Designing a nanobody against Aquimarina HslJ

The target is the heat shock protein HslJ from Aquimarina, or possibly one domain of it: MKYAGLFLISLLLFGNCNTMNAVNSNDTETVVQSKPKGTYLVTSLYGVDVSKHKLTLIFNPTKKTISGFAGCNSYSCEYNIEENSLTTGFPIGTKIYCEETSNIEKDFFKIFSEEKNQKLEGNILYLTNQNNQKILIAEKTS

The binder is a nanobody that starts as: QVQLVESGGGLVQVGGSLRLSCVVSGSIFEGAIVGWYRQAPGKRREMVADILTPRRIDYAGSVKGRFTISRDNAKKTSYLQMNNVKPEDTGVYYCRLIYDFSYWGQGTQVTVSS

In silico complex, binder last:
Amino acid sequence: MKYAGLFLISLLLFGNCNTMNAVNSNDTETVVQSKPKGTYLVTSLYGVDVSKHKLTLIFNPTKKTISGFAGCNSYSCEYNIEENSLTTGFPIGTKIYCEETSNIEKDFFKIFSEEKNQKLEGNILYLTNQNNQKILIAEKTS
Amino acid sequence: QVQLVESGGGLVQVGGSLRLSCVVSGSIFEGAIVGWYRQAPGKRREMVADILTPRRIDYAGSVKGRFTISRDNAKKTSYLQMNNVKPEDTGVYYCRLIYDFSYWGQGTQVTVSS
Repeated sequence: MKYAGLFLISLLLFGNCNTMNAVNSNDTETVVQSKPKGTYLVTSLYGVDVSKHKLTLIFNPTKKTISGFAGCNSYSCEYNIEENSLTTGFPIGTKIYCEETSNIEKDFFKIFSEEKNQKLEGNILYLTNQNNQKILIAEKTS
Repeated sequence: QVQLVESGGGLVQVGGSLRLSCVVSGSIFEGAIVGWYRQAPGKRREMVADILTPRRIDYAGSVKGRFTISRDNAKKTSYLQMNNVKPEDTGVYYCRLIYDFSYWGQGTQVTVSS
């Protein structure tokens, strides 16, 4: 009698431990956010409107490359996205000097060496630093 | 393999009009910047106009208000409408496509005569 009551409590505790899987009903199913594909125009870089410089980010998820125009030079680099983290390799491209856009190009390439997260909201791509500050904003062009 | 072919160049009188076309072959067009550049003899090649989208167009100051750039993504074609042309508009006009690389056409000659 005494051991049967203790065994039932232990079974209820195991049942409750098994029903702790019901906590998974709190929408723990991760909805995979859309990943960027195609061409994005950079509209803001470190809080400055840069739309006139036609900086582009062209995501090719098949080749896992980002390429485009950096204000003077074309560029390409490898990338990977794990959850929200965007990691980028060293950009390779042409090495022409353009005095008018040299500072914008330098700031644009600085993004590729920083730790950053990506987020898509509709047609807008955000890159954020570890303090959740937006360091780049881009809009999809096609 | 991406190729750009310009056409529509020729002789035009001062104050006249001319329309250049750039047809792009290959898989790349939409999402690329298309630009028109020109080079007079003994001068550096200079930007005339470029377009990414209808809302993202730039012109050199010397052509603003006289030239209009457009693109047709279905035909993979860019157009440069040249109005009220001046002697200084004389040169070879090149189409440029900027995507993962910069691609150039062979150029088309425009000669403005009085």

Residues are numbered sequentially along each chain, not by an antibody scheme. All structures and changes in binding described here are computed, not measured.

The starting design rests its three binding loops on the target's strands and nearby loops. In CDR1, Glu30 lies against target Ser142, the Gly31 backbone hydrogen-bonds to target Thr39, and Ile33 touches target Lys54 and Phe69. In CDR2, Asp50 and Asp58 form salt bridges with target Lys54, Leu52 meets target Leu41 and Thr56, and Arg56 leans on that leucine while pairing with target Glu139. In CDR3, Ile98 sits on target Phe69 and Tyr99 on target Ile58.

Each mutant is built from and compared with the reference, the best design so far, initially the starting one.

1. Do you expect Gly31 to Asn with Ile98 to Glu to improve, impair or maintain binding? Result: It is predicted to impair binding. The mutant has no reliable pose, so its contacts are unknown. Asparagine may disturb the backbone that bonds to target Thr39, and charged glutamate is a poor match for the ring of target Phe69. Either replacement could be responsible.

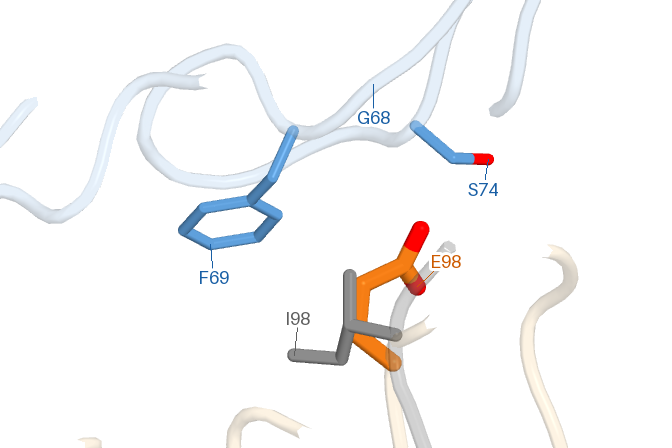
Ile98 to Glu near target Gly68, Phe69 and Ser74, with the old side chain gray, the new one orange and target residues blue. Dashes in these pictures mark polar contacts in a single prediction; the discussion ignores those that don't recur across predictions.

2. Is it correct to say that the Ile33 to Leu mutant outperforms the reference? Result: No, it is predicted to underperform. Ile33 touches target Lys54 and Phe69, whereas the mutant's placement is uncertain. Leucine is equally large and similarly hydrophobic but branches farther from the backbone, so shape probably matters here.

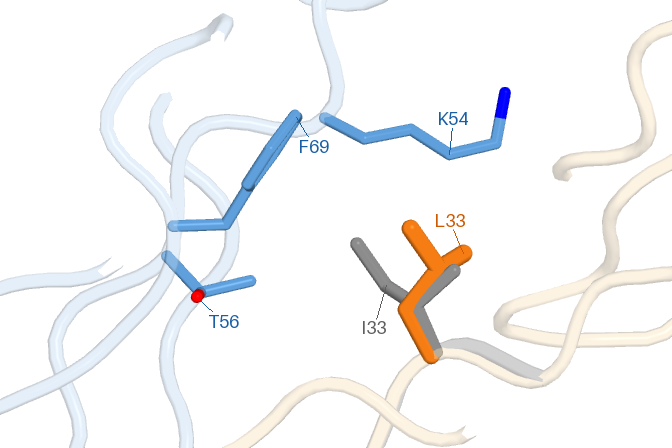
Ile33 to Leu, laid onto the earlier pose, beside target Lys54, Thr56 and Phe69.

3. Would Asp50 to Ser with Tyr99 to Ser strengthen the binder's predicted grip? Result: No, the predicted grip is far weaker, and no dependable pose emerges. Serine lacks both the charge that pairs Asp50 with target Lys54 and the ring that Tyr99 lays on target Ile58. The two effects cannot be separated.

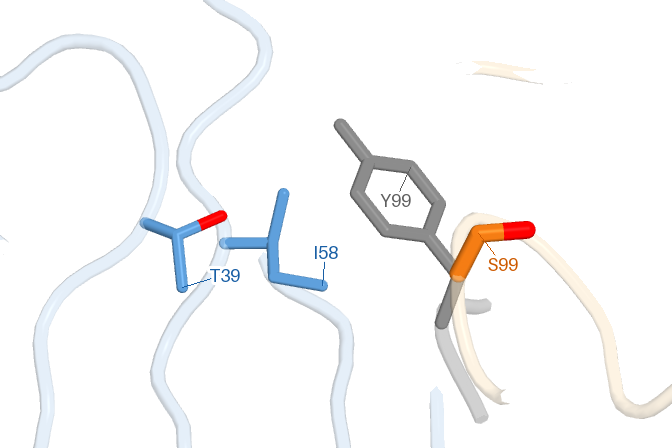
Tyr99 to Ser, laid onto the earlier pose, near target Thr39 and Ile58.

4. Should Thr53 to Ser with Asp100 to Tyr improve, impair or maintain predicted binding? Result: It is expected to impair binding severely. In the reference, Thr53 only grazes target Thr141, and Asp100 brushes target Ile58, Ser67 and Tyr75. The mutant cannot be placed with confidence, and such light contacts do not explain so large a drop.

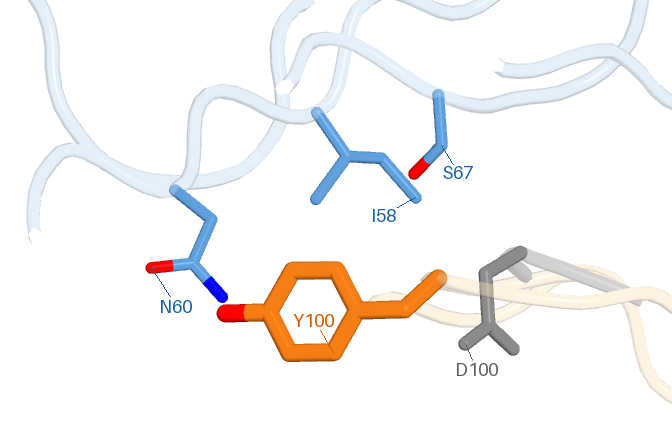
Asp100 to Tyr beside target Ile58, Asn60 and Ser67.

5. Does the Ile98 to Phe mutant outperform the reference? Result: No, it is predicted to fall far short. Ile98 rests on target Phe69, and a second aromatic ring might seem a natural partner, yet the pose becomes unreliable. Together with the glutamate mutant, this suggests a spot suited to a compact hydrophobic side chain.

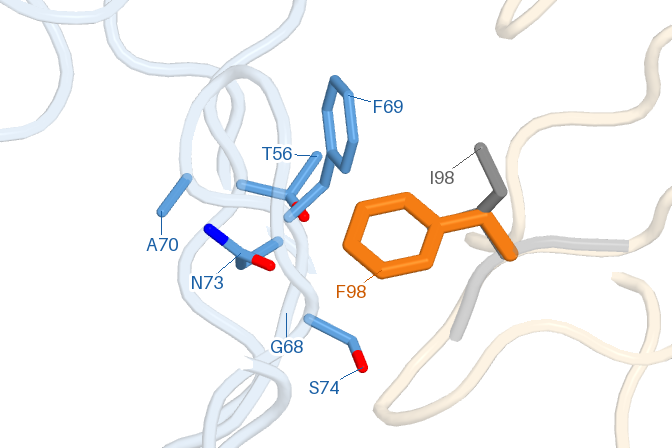
Ile98 to Phe, laid onto the earlier pose, among target residues including Thr56, Phe69 and Ser74.

6. Would Arg56 to Ile tighten the modelled grip? Result: No, predicted binding stays roughly where it was. Isoleucine gives up the salt bridge to target Glu139, keeps the contact with target Leu41 and adds one with target Lys54. The extra packing plausibly offsets the lost charge pair. The reference keeps Arg56.

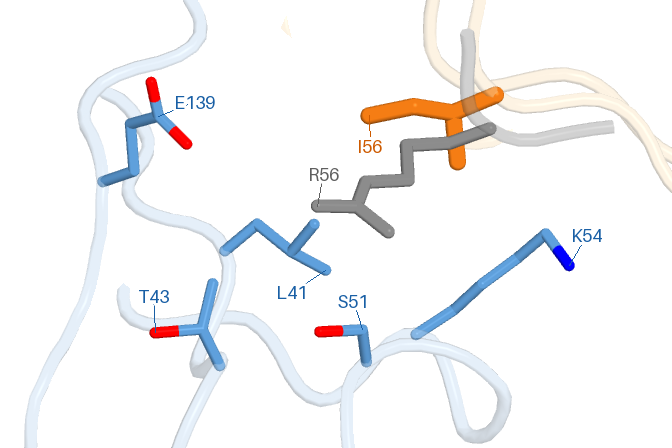
Arg56 to Ile near target Leu41, Lys54 and Glu139.

7. Will Arg56 to Gly with Tyr99 to Glu improve, impair or maintain computed binding? Result: It is predicted to impair binding greatly, and the pose is left unresolved. Glycine can supply neither arginine's salt bridge nor isoleucine's packing, while glutamate puts a charge where Tyr99 meets the hydrophobic target Ile58. Either could account for the loss.

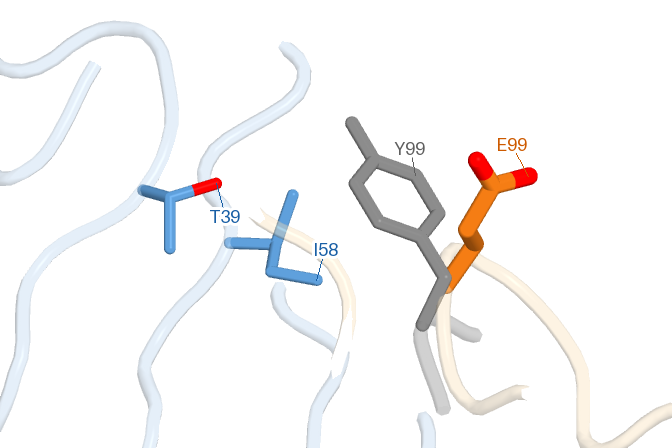
Tyr99 to Glu near target Thr39 and Ile58.

8. Is it correct that Asp100 to Ser alone beats the reference? Result: No, it is predicted to do far worse, with no trustworthy pose. Asp100 thus matters despite its faint contact with the target. Its carboxylate may help shape CDR3 or provide a longer-range attraction, though the contacts establish neither.

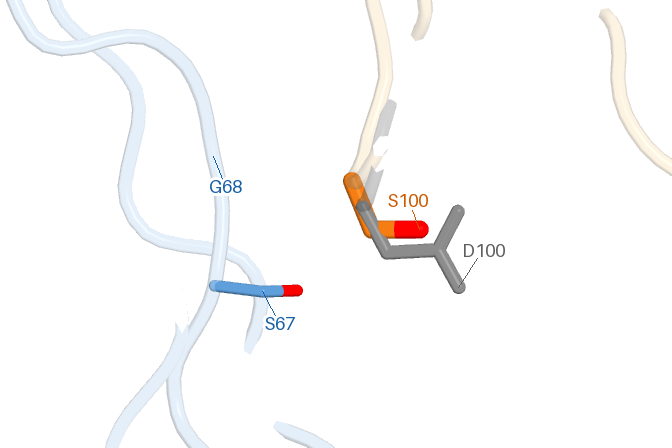
Asp100 to Ser beside target Ser67 and Gly68.

9. Would Tyr99 to Leu with Asp100 to Ser strengthen the predicted grip? Result: No, the modelled grip weakens greatly. Leucine could in principle suit target Ile58, but the mutant finds no convincing placement. Since Ser100 alone causes a large loss, little can be learned about Leu99.

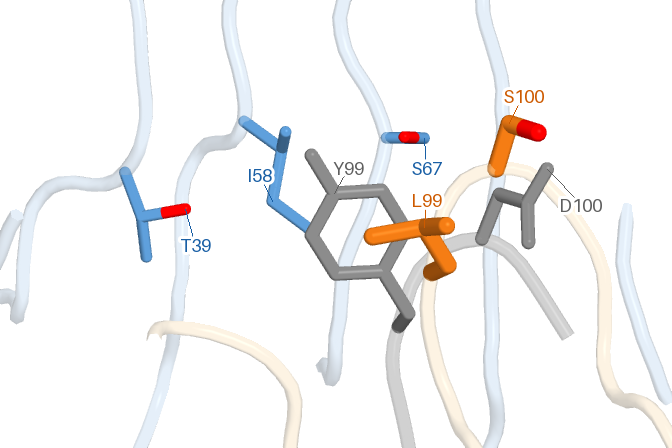
Tyr99 to Leu and Asp100 to Ser near target Thr39, Ile58 and Ser67.

10. Do you expect Asp100 to Ala to improve, impair or maintain binding? Result: It is predicted to impair binding sharply, and the pose is again uncertain. A small nonpolar side chain fares like the small polar one, suggesting that this position needs something more specific than modest size.

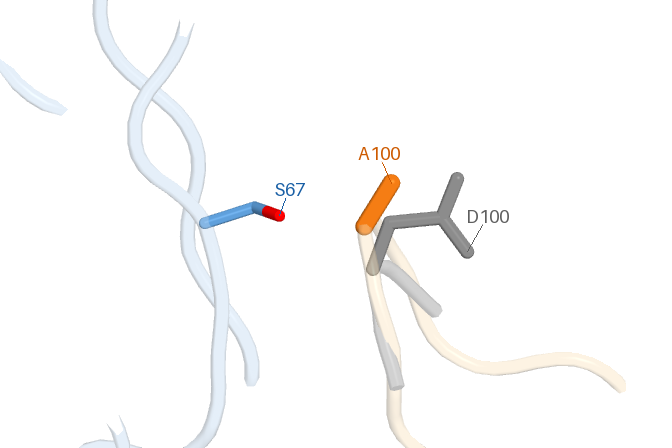
Asp100 to Ala beside target Ser67.

11. Does the Ser102 to Asp mutant outperform the reference? Result: Yes, it is predicted to outperform it. Ser102, in CDR3, only skims target Ser74, whereas aspartate settles against both target Ser74 and Thr94. A slightly larger polar side chain seems to fit these hydroxyl-bearing neighbours, although no salt bridge is involved. Asp102 is carried into the new reference.

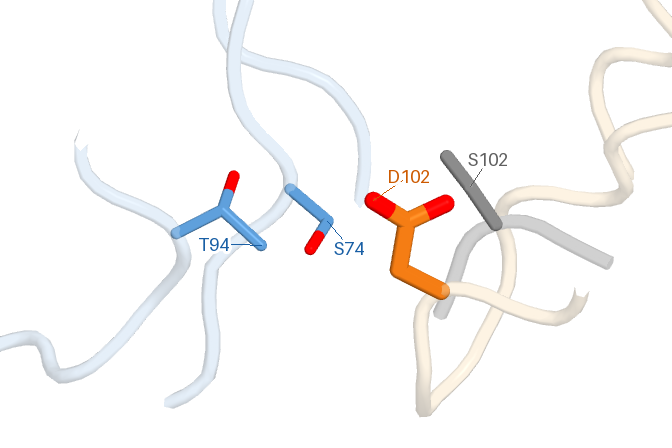
Ser102 to Asp beside target Ser74 and Thr94.

12. Would Gly31 to Gln with Tyr99 to Gly strengthen the modelled grip? Result: No, the predicted grip weakens. Position 31 loses its hydrogen bond to target Thr39. In the current reference, Tyr99 lies on target Ile58 and makes backbone hydrogen bonds to target Ser67 and Gly68, but Gly99 merely grazes the isoleucine. The binder shifts, and Leu52 leaves target Thr56. New contacts from Arg56 to target Ser51 and Lys52, and from Asp58 to target His53, apparently do not compensate.

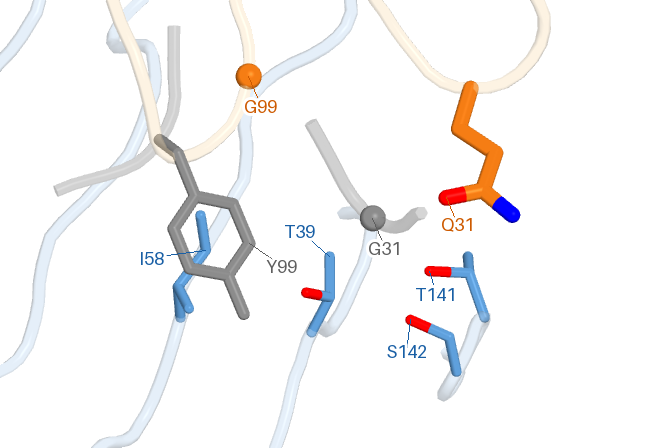
Tyr99 to Gly and Gly31 to Gln with target Thr39, Ile58, Thr141 and Ser142.

13. Should Thr53 to Ser alone improve, impair or maintain predicted binding? Result: It is expected to impair binding. Neither residue touches the target consistently at this stage, so contacts offer no explanation. Threonine's extra methyl group may help hold CDR2 in shape.

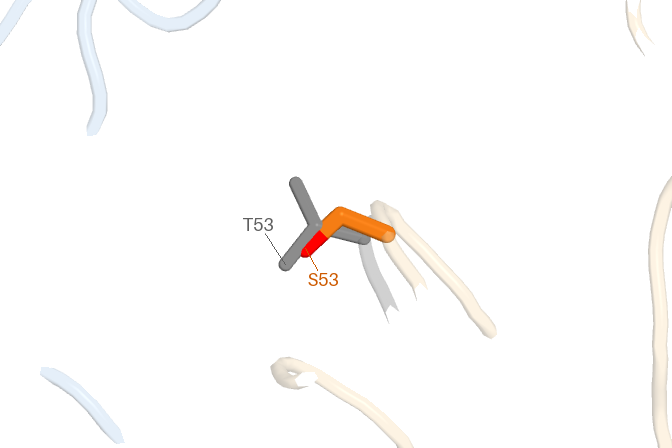
Thr53 to Ser, with no target residue close enough to be drawn.

14. Is it correct that Tyr99 to Gly with Phe101 to Ser beats the reference? Result: Yes, it is predicted to bind better. Gly99 keeps the backbone hydrogen bond to target Ser67 but gives up target Ile58 and Gly68, and position 101 makes no lasting contact before or after. The contacts do not explain the gain; shedding two rings may let CDR3 settle differently. Gly99 also appears in the lower-ranked mutant 12, so its value may depend on its partner. Both replacements join Asp102 in the reference.

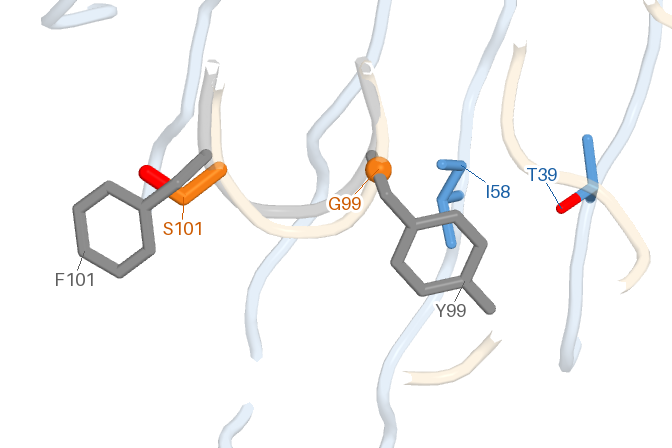
Tyr99 to Gly and Phe101 to Ser, with target Thr39 and Ile58.

15. Would Asp100 to Asn tighten the predicted grip? Result: No, the computed grip is much weaker. Aspartate now lightly touches target Lys63, Ser67 and Ser76, while asparagine brushes target Ile58 and Ser67. Asparagine keeps nearly the same shape without the charge. Since tyrosine, serine and alanine are also neutral, the negative charge is probably what matters, perhaps partly by attracting target Lys63.

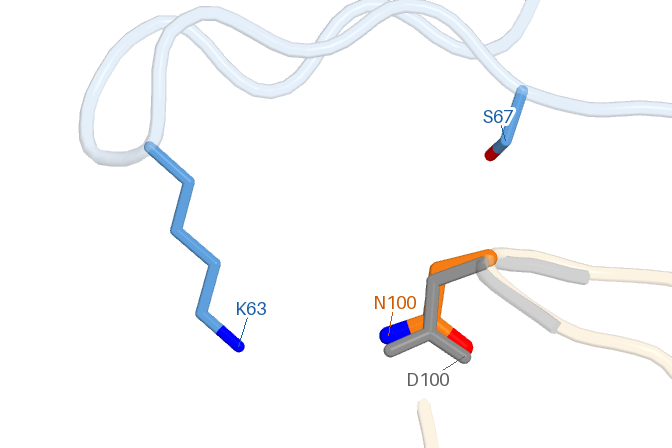
Asp100 to Asn near target Lys63 and Ser67.

16. Will Asp50 to Glu improve, impair or maintain computed binding? Result: It is predicted to improve binding greatly. Glutamate keeps the salt bridge to target Lys54 and, being one carbon longer, also lies against that lysine. The binder shifts: Gly31 trades its backbone hydrogen bond from target Thr39 to Thr141, Ile33 moves from target Phe69 to Lys54, Thr53 gains target Leu41, and Glu30 leaves target Ser142. The added reach seems to allow a better overall fit, and Glu50 is carried forward.

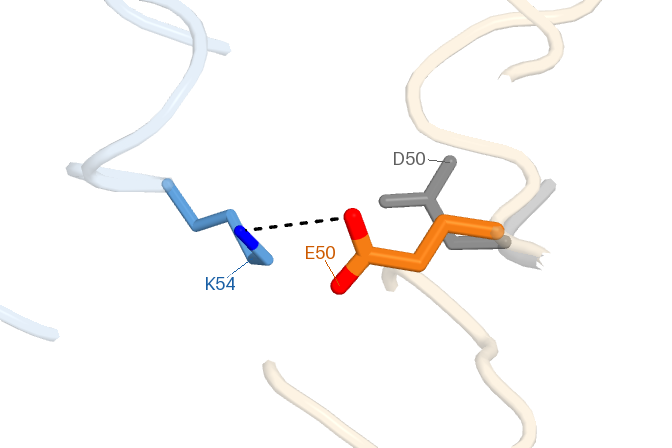
Asp50 to Glu beside target Lys54, with the old binder laid onto the new pose.

17. Does the Leu52 to Pro mutant outperform the reference? Result: No, it is predicted to underperform. Leu52 nestles against target Leu41 and Lys54, whereas proline only skims target Leu41 and Thr141. Glu50 loses its packing on the lysine, and Thr53 its packing on the leucine. Ile33 gains target Leu41, Asp100 and Ser101 gain hydrogen bonds to target Ser74, and binder Arg96 no longer crowds the like-charged target Lys54. These benefits seem too small to replace the CDR2 packing.

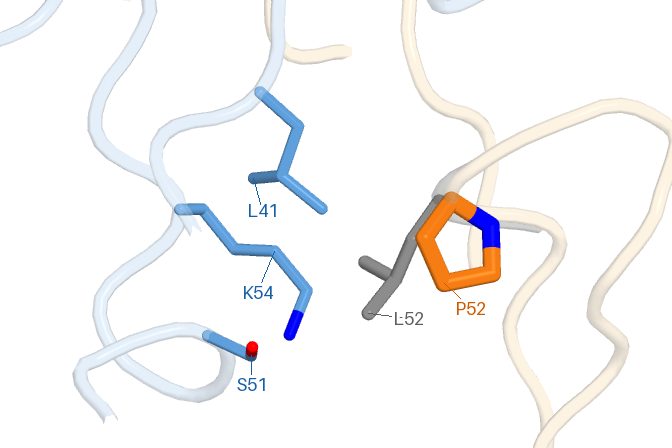
Leu52 to Pro near target Leu41, Ser51 and Lys54.

The best design overall is mutant 16, which carries Asp50 to Glu, Tyr99 to Gly, Phe101 to Ser and Ser102 to Asp. It has a confidently modelled interface and is predicted to bind far better than the start. Its sequence is: QVQLVESGGGLVQVGGSLRLSCVVSGSIFEGAIVGWYRQAPGKRREMVAEILTPRRIDYAGSVKGRFTISRDNAKKTSYLQMNNVKPEDTGVYYCRLIGDSDYWGQGTQVTVSS

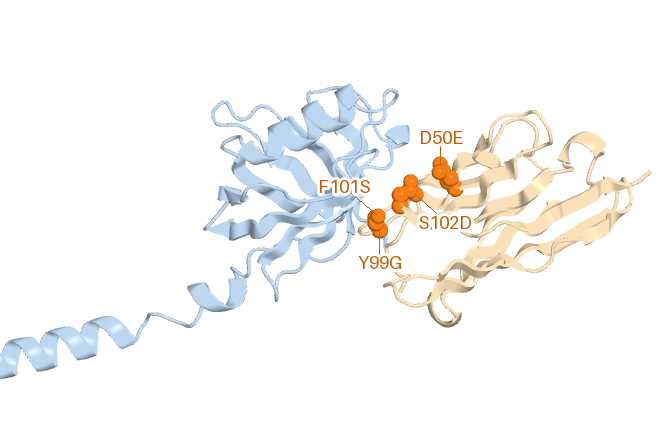
The final complex, with the target pale blue, the binder pale orange and side chains that differ from the start as orange spheres.

The predictions favor a binder built around target Lys54, Leu41 and Phe69. Glu50 supplies a long acidic side chain for the lysine, while Ile33, Leu52 and Ile98 surround it with aliphatic groups. Leu52 also covers target Leu41, and Ile98 covers target Phe69. Thr53 touches target Leu41 and hydrogen-bonds to target Glu139, which pairs with Arg55 and Arg56, although isoleucine at 56 fares about as well in the starting design. Gly31 and Pro54 meet the target's end around Thr141. Binder Arg96 remains close to target Lys54, a possible repulsion that no replacement tests directly.

In CDR3, the predictions favor aspartate at 100, despite its sparse contacts, and at 102, which finally rests on target Phe69. They also favor Gly99, whose backbone now bonds to target Thr56, when paired with Ser101. They disfavor neutral residues at 100, an aromatic ring at 98, proline at 52, and even the conservative leucine at 33 or serine at 53. Larger residues at 31 also look risky, though they are tested only alongside other replacements.